The starting design was a 65-residue helical minibinder, modelled with its first and third helices against a bacterial carrier domain-containing protein. All the structures and binding changes described here were computed, and none was measured in an experiment.

Target sequence: MRGGQMPVPTPESRRRYMASTAERLRKLVSENVEVDGKSLDIPADLNFSLADAGVSSLDLVALGKLVAEEFNITFAIEDCTSITDLAQLADFIDAKAA

Starting binder sequence: PPNLTKAERAFLIYLLMRLFILIQKGPAEGKQAYKDIQDIIREQVPPDKIEFMLEQNEKAYKKLT

The two are predicted to dock like this:
């Protein structure tokens, strides 16, 4: 009974062909940010704090620039205090890109 | 590099994000933000960390412009 259900396709399922904000953000961070010469293993749900992982203040700001450029968004100062992990950043990006 | 407290690290991140935001507005705004942040660091940061934070602001300015 439970194992026999097929997922019902939705209009949004065709959009998975396009990279999501989360996938794009995870790739951008993985390619551009290291700690102790090692790239970070960022979970798919983006429950990950770069500051807690030891990323430097300079690298965090450099990443902010790359994010602003990649997603064509602007940050305000108050955004700096409300974004504490990558999931919150992805949500912020989606809100601004809409 | 000196050991920053959590509060000092947060302050540095705040200053460098302020720099970034003002650089995005234009070259004149970015240059003024850089100078203002240099002054803030000299006036408010503990003496043993001033040189480090001035250097971080300069590196950020070069990287972001």
């Amino acid at each position: 009974m439970r194992g026999g259900q097929m997922p019902v396709p939705t209009p949004e399922s065709r959009r998975r062909y396009m990279a999501s904000t989360a996938e794009r953000l995870r790739k951008l961070v993985s390619e551009n940010v290291e700690v102790d010469g090692k790239s970070l293993d960022i979970p798919a749900d983006l429950n990950f704090s770069l500051a807690d992982a030891g990323v430097s203040s300079l690298d965090l700001v450099a990443l902010g620039k790359l994010v602003a450029e990649e997603f064509n968004i602007t940050f305000a100062i108050e955004d700096c205090t409300s974004i504490t992990d990558l999931a919150q950043l992805a949500d912020f990006i989606d809100a601004k890109a809409a | 590099p000196p050991n920053l407290t959590k509060a000092e690290r947060a302050f540095l991140i705040y200053l460098l994000m302020r720099l970034f935001i003002l650089i995005q507005k234009g070259p004149a705004e970015g240059k003024q933000a850089y100078k203002d942040i240099q002054d803030i660091i000299r006036e408010q940061v503990p003496p043993d960390k001033i040189e480090f934070m001035l250097e971080q602001n300069e590196k950020a300015y070069k990287k972001l412009t």

Helix 1 supplied most of the interface. Binder L12, I13 and L16 gathered around target S57, with I13 also reaching L60 and L16 reaching V61, while binder R9 hydrogen-bonded to the backbone of target A51. Binder Y14, M17, F20 and I21 covered a largely nonpolar surface made of target V61, G64, K65, F75, A76, I77 and C80. From helix 3, binder K59 rested on target L58, K63 on target A62, and L64 on target V61 and K65. Each mutant was compared with its parent, meaning the best design up to that point.

The predicted effect of F20I on binding was strongly unfavorable. In the parent, the binder's F20 ring lay against target G64, K65 and F75. Glycine leaves a hollow on a helix surface that a flat ring can cover, and the shorter, branched isoleucine probably could not do the same. That is an inference, since the mutant could not be placed reliably on the target.

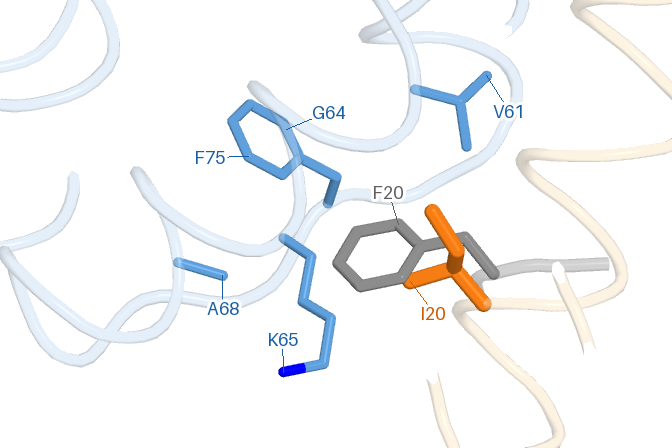
F20I beside target V61, G64, K65, A68 and F75, with the old side chain in gray, the new one in orange and target residues in blue. Here and below, any dashes link polar atoms that lie close in one sampled model; some don't hold up in repeat predictions, and the text doesn't count them.

Had the binder taken on R9V, the expected result would have been a loss of binding. Arginine had reached out to the backbone of target A51, and the valine side chain has neither the length nor a donor for that hydrogen bond. No dependable model of the complex emerged to confirm this explanation.

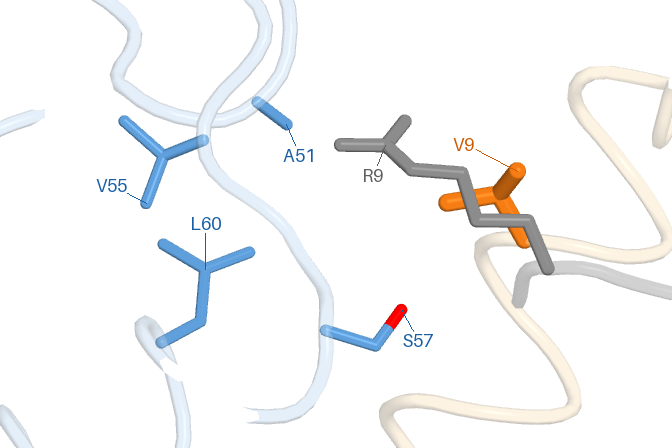
R9V with target A51, V55, S57 and L60.

Versus the parent, F20T was predicted to be much the weaker binder. Threonine is small and partly polar, so it would probably leave bare much of the surface that phenylalanine covered on target G64, K65 and F75. How this mutant would actually sit remained uncertain.

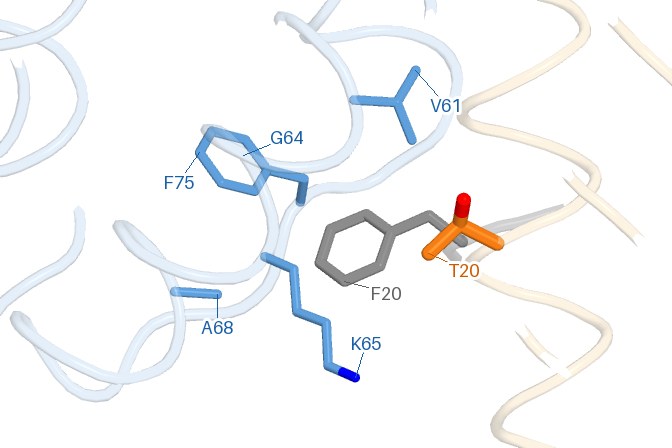
F20T among target V61, G64, K65, A68 and F75.

For L64P, the computed effect on binding was unfavorable. Binder L64, near the end of helix 3, had leaned on target V61 and K65. Proline lacks leucine's reach and gives up a backbone NH, so it may have both reduced that contact and frayed the helix end, although its own contacts could not be established.

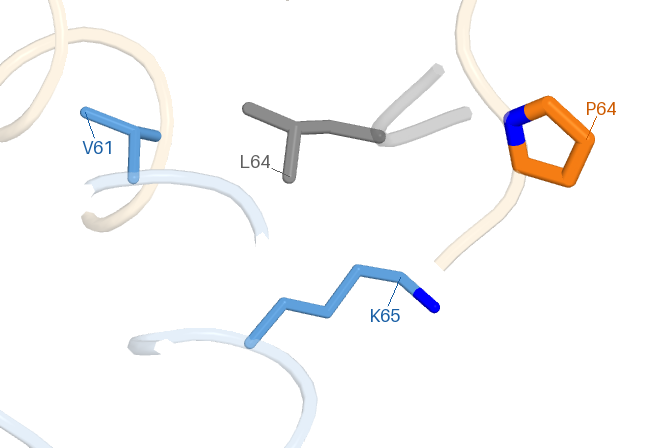
L64P laid onto the parent's pose, next to target V61 and K65.

Putting L64Y into the binder was also expected to cost binding. Tyrosine keeps plenty of nonpolar surface, but its rigid ring and hydroxyl may not suit the space leucine occupied against target V61 and K65. The modelled arrangement was too uncertain to identify a particular clash.

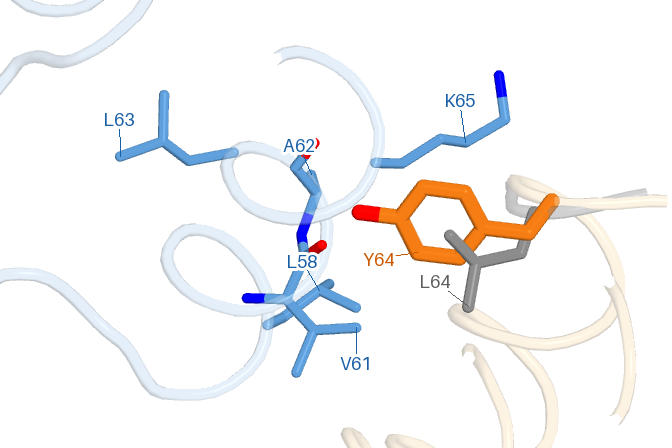
L64Y superimposed on the parent's pose, with target L58, V61, A62, L63 and K65.

Compared with the parent, L64E came out as the weaker binder in the prediction. Glutamate might in principle pair with target K65, but there was no trustworthy structure showing such a salt bridge. A lysine has a long hydrocarbon stem, and beside target V61 that stem may make a better partner for leucine than for a carboxylate.

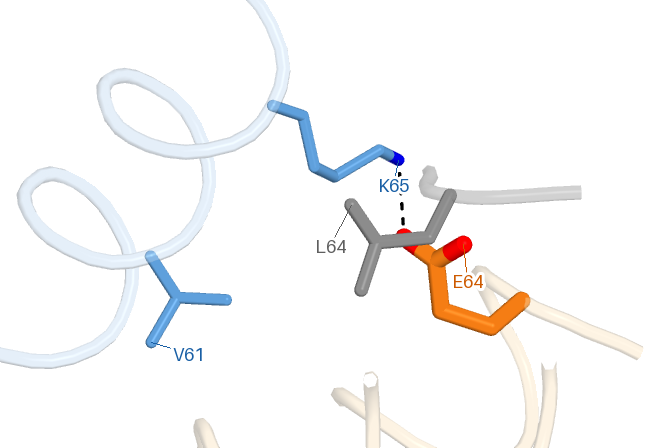
L64E alongside target V61 and K65.

The modelled effect of R18F on binding was severely unfavorable. Binder R18 had only grazed target I77, and the mutant had no well-defined placement, so the contacts do not explain a drop this large. Exchanging a charge for an aromatic ring might have affected the binder's own fold or its electrostatics.

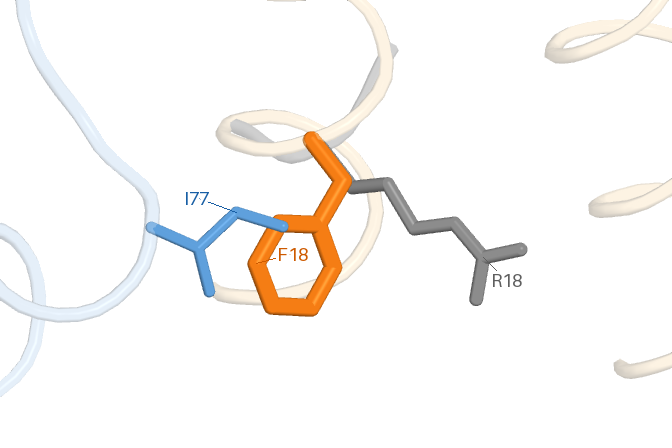
R18F overlaid on the parent's pose near target I77.

With L64Q, the binder was predicted to suffer a large loss of binding. Glutamine would put a polar amide where leucine had met target V61 and K65, which fits a preference for an aliphatic side chain there. Without a credible bound structure, it was unclear why the penalty exceeded that for glutamate.

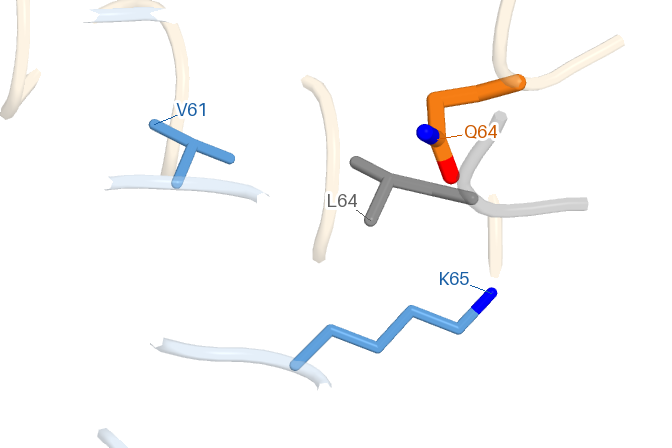
L64Q with target V61 and K65.

Against the parent, I21F was computed to bind far more weakly. Binder I21 had nestled against target F75, A76 and I77, where a loop runs into a helix. The mutant's position on the target was unresolved, but a reasonable reading is that this spot had too little room for a phenyl ring.

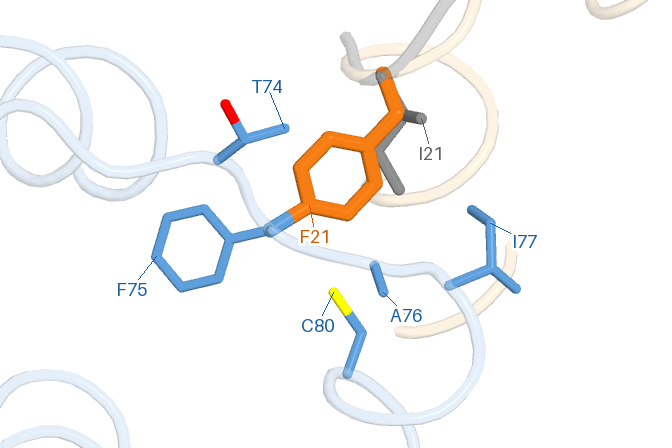
I21F beside target T74, F75, A76, I77 and C80.

F20N had a strongly unfavorable predicted effect on binding. Its small polar amide offered little to replace the ring's contact with target G64, K65 and F75, and no convincing complex was obtained. With isoleucine, threonine and asparagine all faring badly, the size and flat face of phenylalanine seemed to matter beyond simple hydrophobicity.

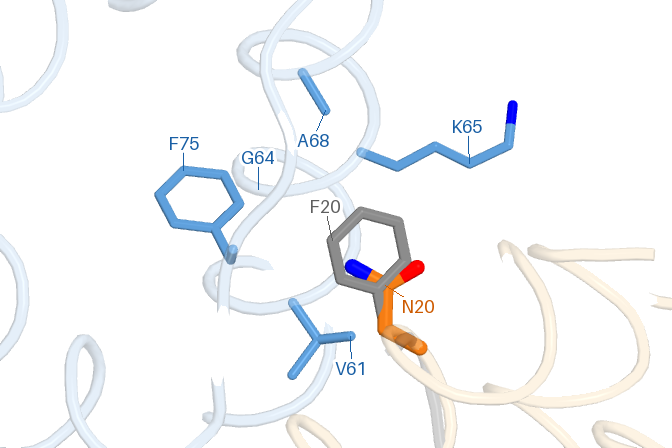
F20N laid onto the parent's pose among target V61, G64, K65, A68 and F75.

Had A60I been adopted, the modelled result would have been weaker binding. Binder A60 had made only glancing contact with target L58, and where the isoleucine would lie could not be settled. A larger side chain may have crowded the approach of helix 3, and isoleucine also favors helices less than alanine does.

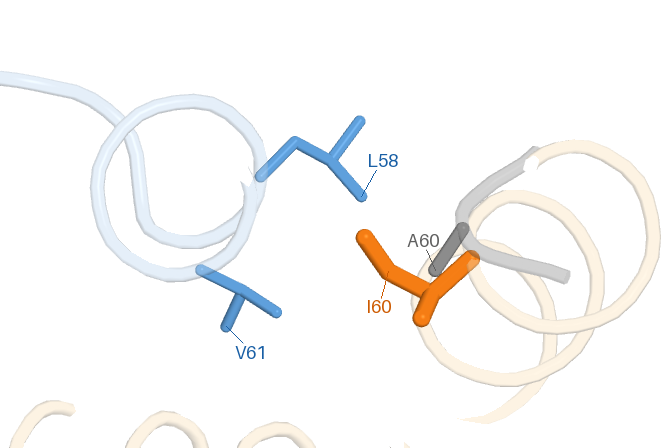
A60I next to target L58 and V61.

Relative to the parent, I21K was predicted to be a much poorer binder. Lysine would bring a long, charged side chain to the nonpolar patch at target F75, A76 and I77, where shedding its water would probably be costly. It gave no reliable binding geometry, and the starting design remained the parent.

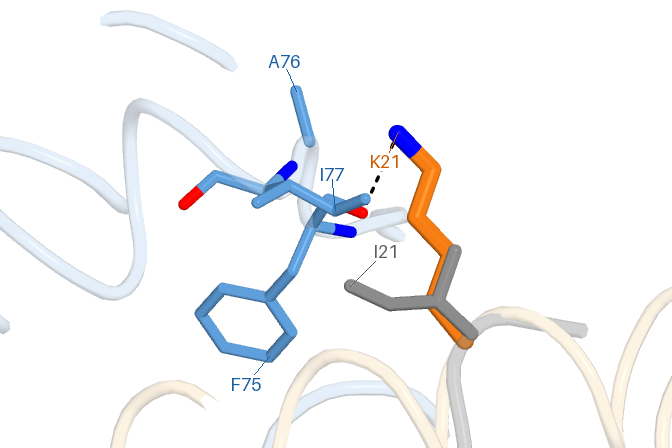
I21K with target F75, A76 and I77.

The computed effect of I21V on binding was favorable. Valine touched target F75, A76 and I77 just as isoleucine had, so the gain did not come from a new partner for this residue. It keeps the branched, nonpolar character while being one carbon smaller, which may have eased a tight fit. That would also agree with the poor showing of the longer phenylalanine and lysine. I21V was carried forward as the new parent.

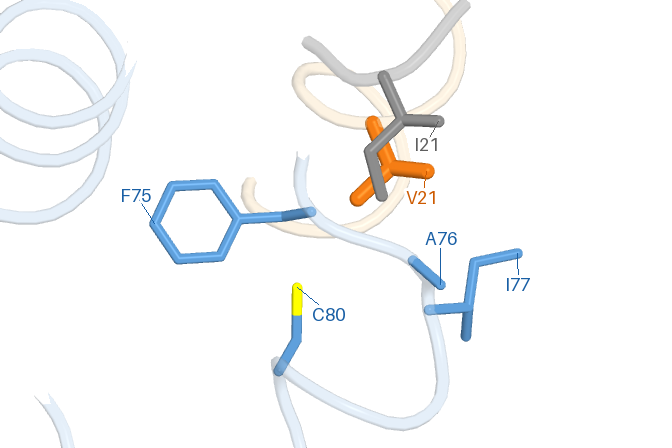
I21V beside target F75, A76, I77 and C80.

Adding I13Q to that parent was predicted to bring a large improvement in binding. Binder I13 had lain against target S57 and L60. Glutamine gave up L60 but stayed against S57 and formed a hydrogen bond to it, suggesting that an amide suited this polar spot better than a hydrocarbon did.

The rest of the interface shifted too. Binder F20 gained contact with target V61 and C80, while binder R9 lost its hydrogen bond to the target A51 backbone, M17 left target V61, and V21 left target F75. The benefit may therefore have come partly from better seating of the F20 ring. The design carrying I13Q and I21V became the parent.

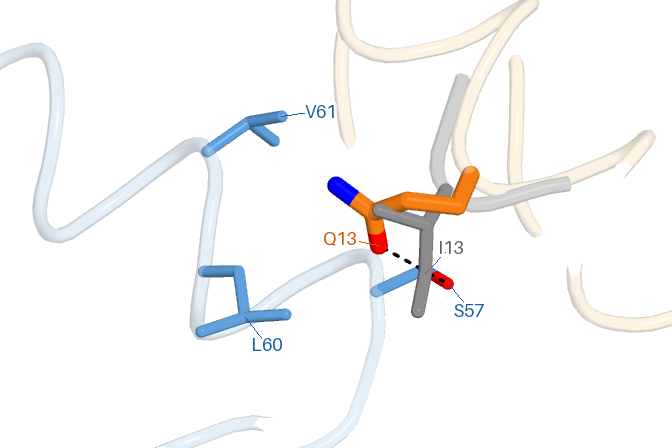
I13Q with target S57, L60 and V61.

Versus this parent, K63I was expected to be about an equally good binder. Isoleucine kept the lysine's contact with target A62 and added target L58, and its backbone hydrogen-bonded to target K65. The extra contacts brought no clear advantage, perhaps because this position lay toward the edge of the interface, and the mutation was not kept.

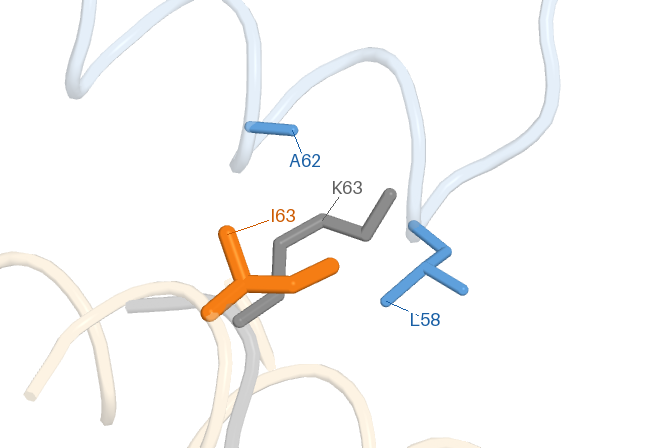
K63I alongside target L58 and A62.

The predicted effect of A60M on binding was unfavorable. Methionine pressed against target L58 and V61, which alanine had only brushed. Elsewhere, the backbone of binder R9 gained a hydrogen bond to target S57, binder L16 reached target L58, and M17 reached target F75. However, binder Q13 lost both its hydrogen bond and its packing with target S57, and binder Y14 lost target T81. Extra bulk at position 60 plausibly shifted the binder away from more useful contacts, in keeping with the A60I result. Alanine stayed.

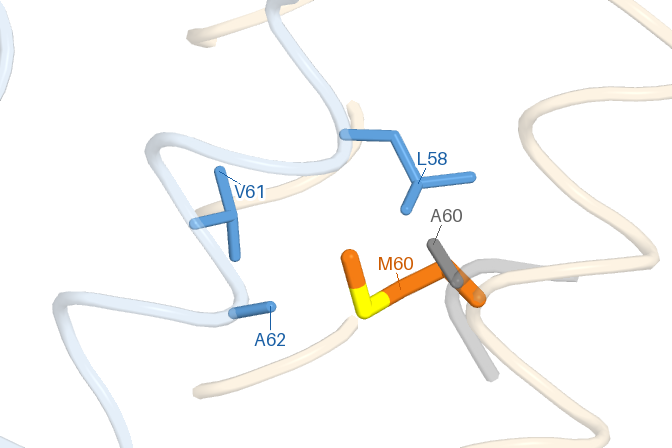
A60M next to target L58, V61 and A62.

The best design overall was the starting binder with I13Q and I21V. It was predicted to bind far better than the start, and its interface was modelled with confidence.

Final binder sequence: PPNLTKAERAFLQYLLMRLFVLIQKGPAEGKQAYKDIQDIIREQVPPDKIEFMLEQNEKAYKKLT

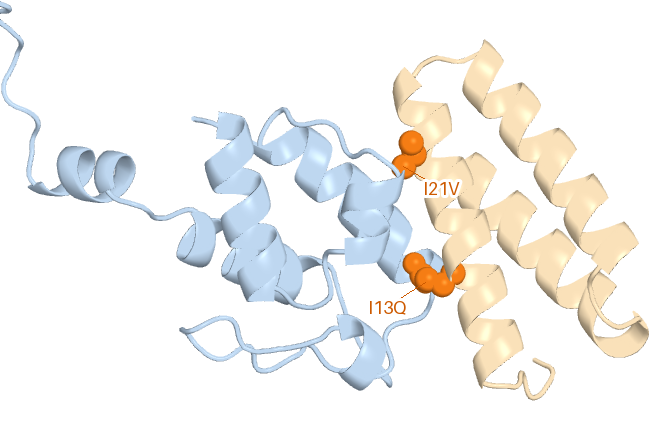
The whole final complex, with the target in pale blue, the binder in pale orange and the side chains from I13Q and I21V as orange spheres.

For this target, the predictions favored a mostly nonpolar face on helix 1 with polar partners toward either end. Binder F20 anchored it against target V61, G64, K65, F75 and C80, and each smaller replacement was heavily penalized. Next door, position 21 did best with a compact valine against target A76 and I77, and badly with a ring or a lysine. Position 13 preferred glutamine, able to hydrogen-bond to target S57, over isoleucine. Binder L12, Y14, L16 and M17 filled out this face, and in the final model binder Q24 touched target T74 and F75 and hydrogen-bonded to the F75 backbone, though none of these was varied.

On helix 3, the predictions favored leucine at position 64 against target V61 and K65, over proline, tyrosine, glutamate and especially glutamine. Position 60 was best left as a small alanine, while position 63 accepted either lysine or isoleucine. They also argued against replacing binder R9 with valine or R18 with phenylalanine, and against adding hydrophobic bulk simply because it could touch more of the target.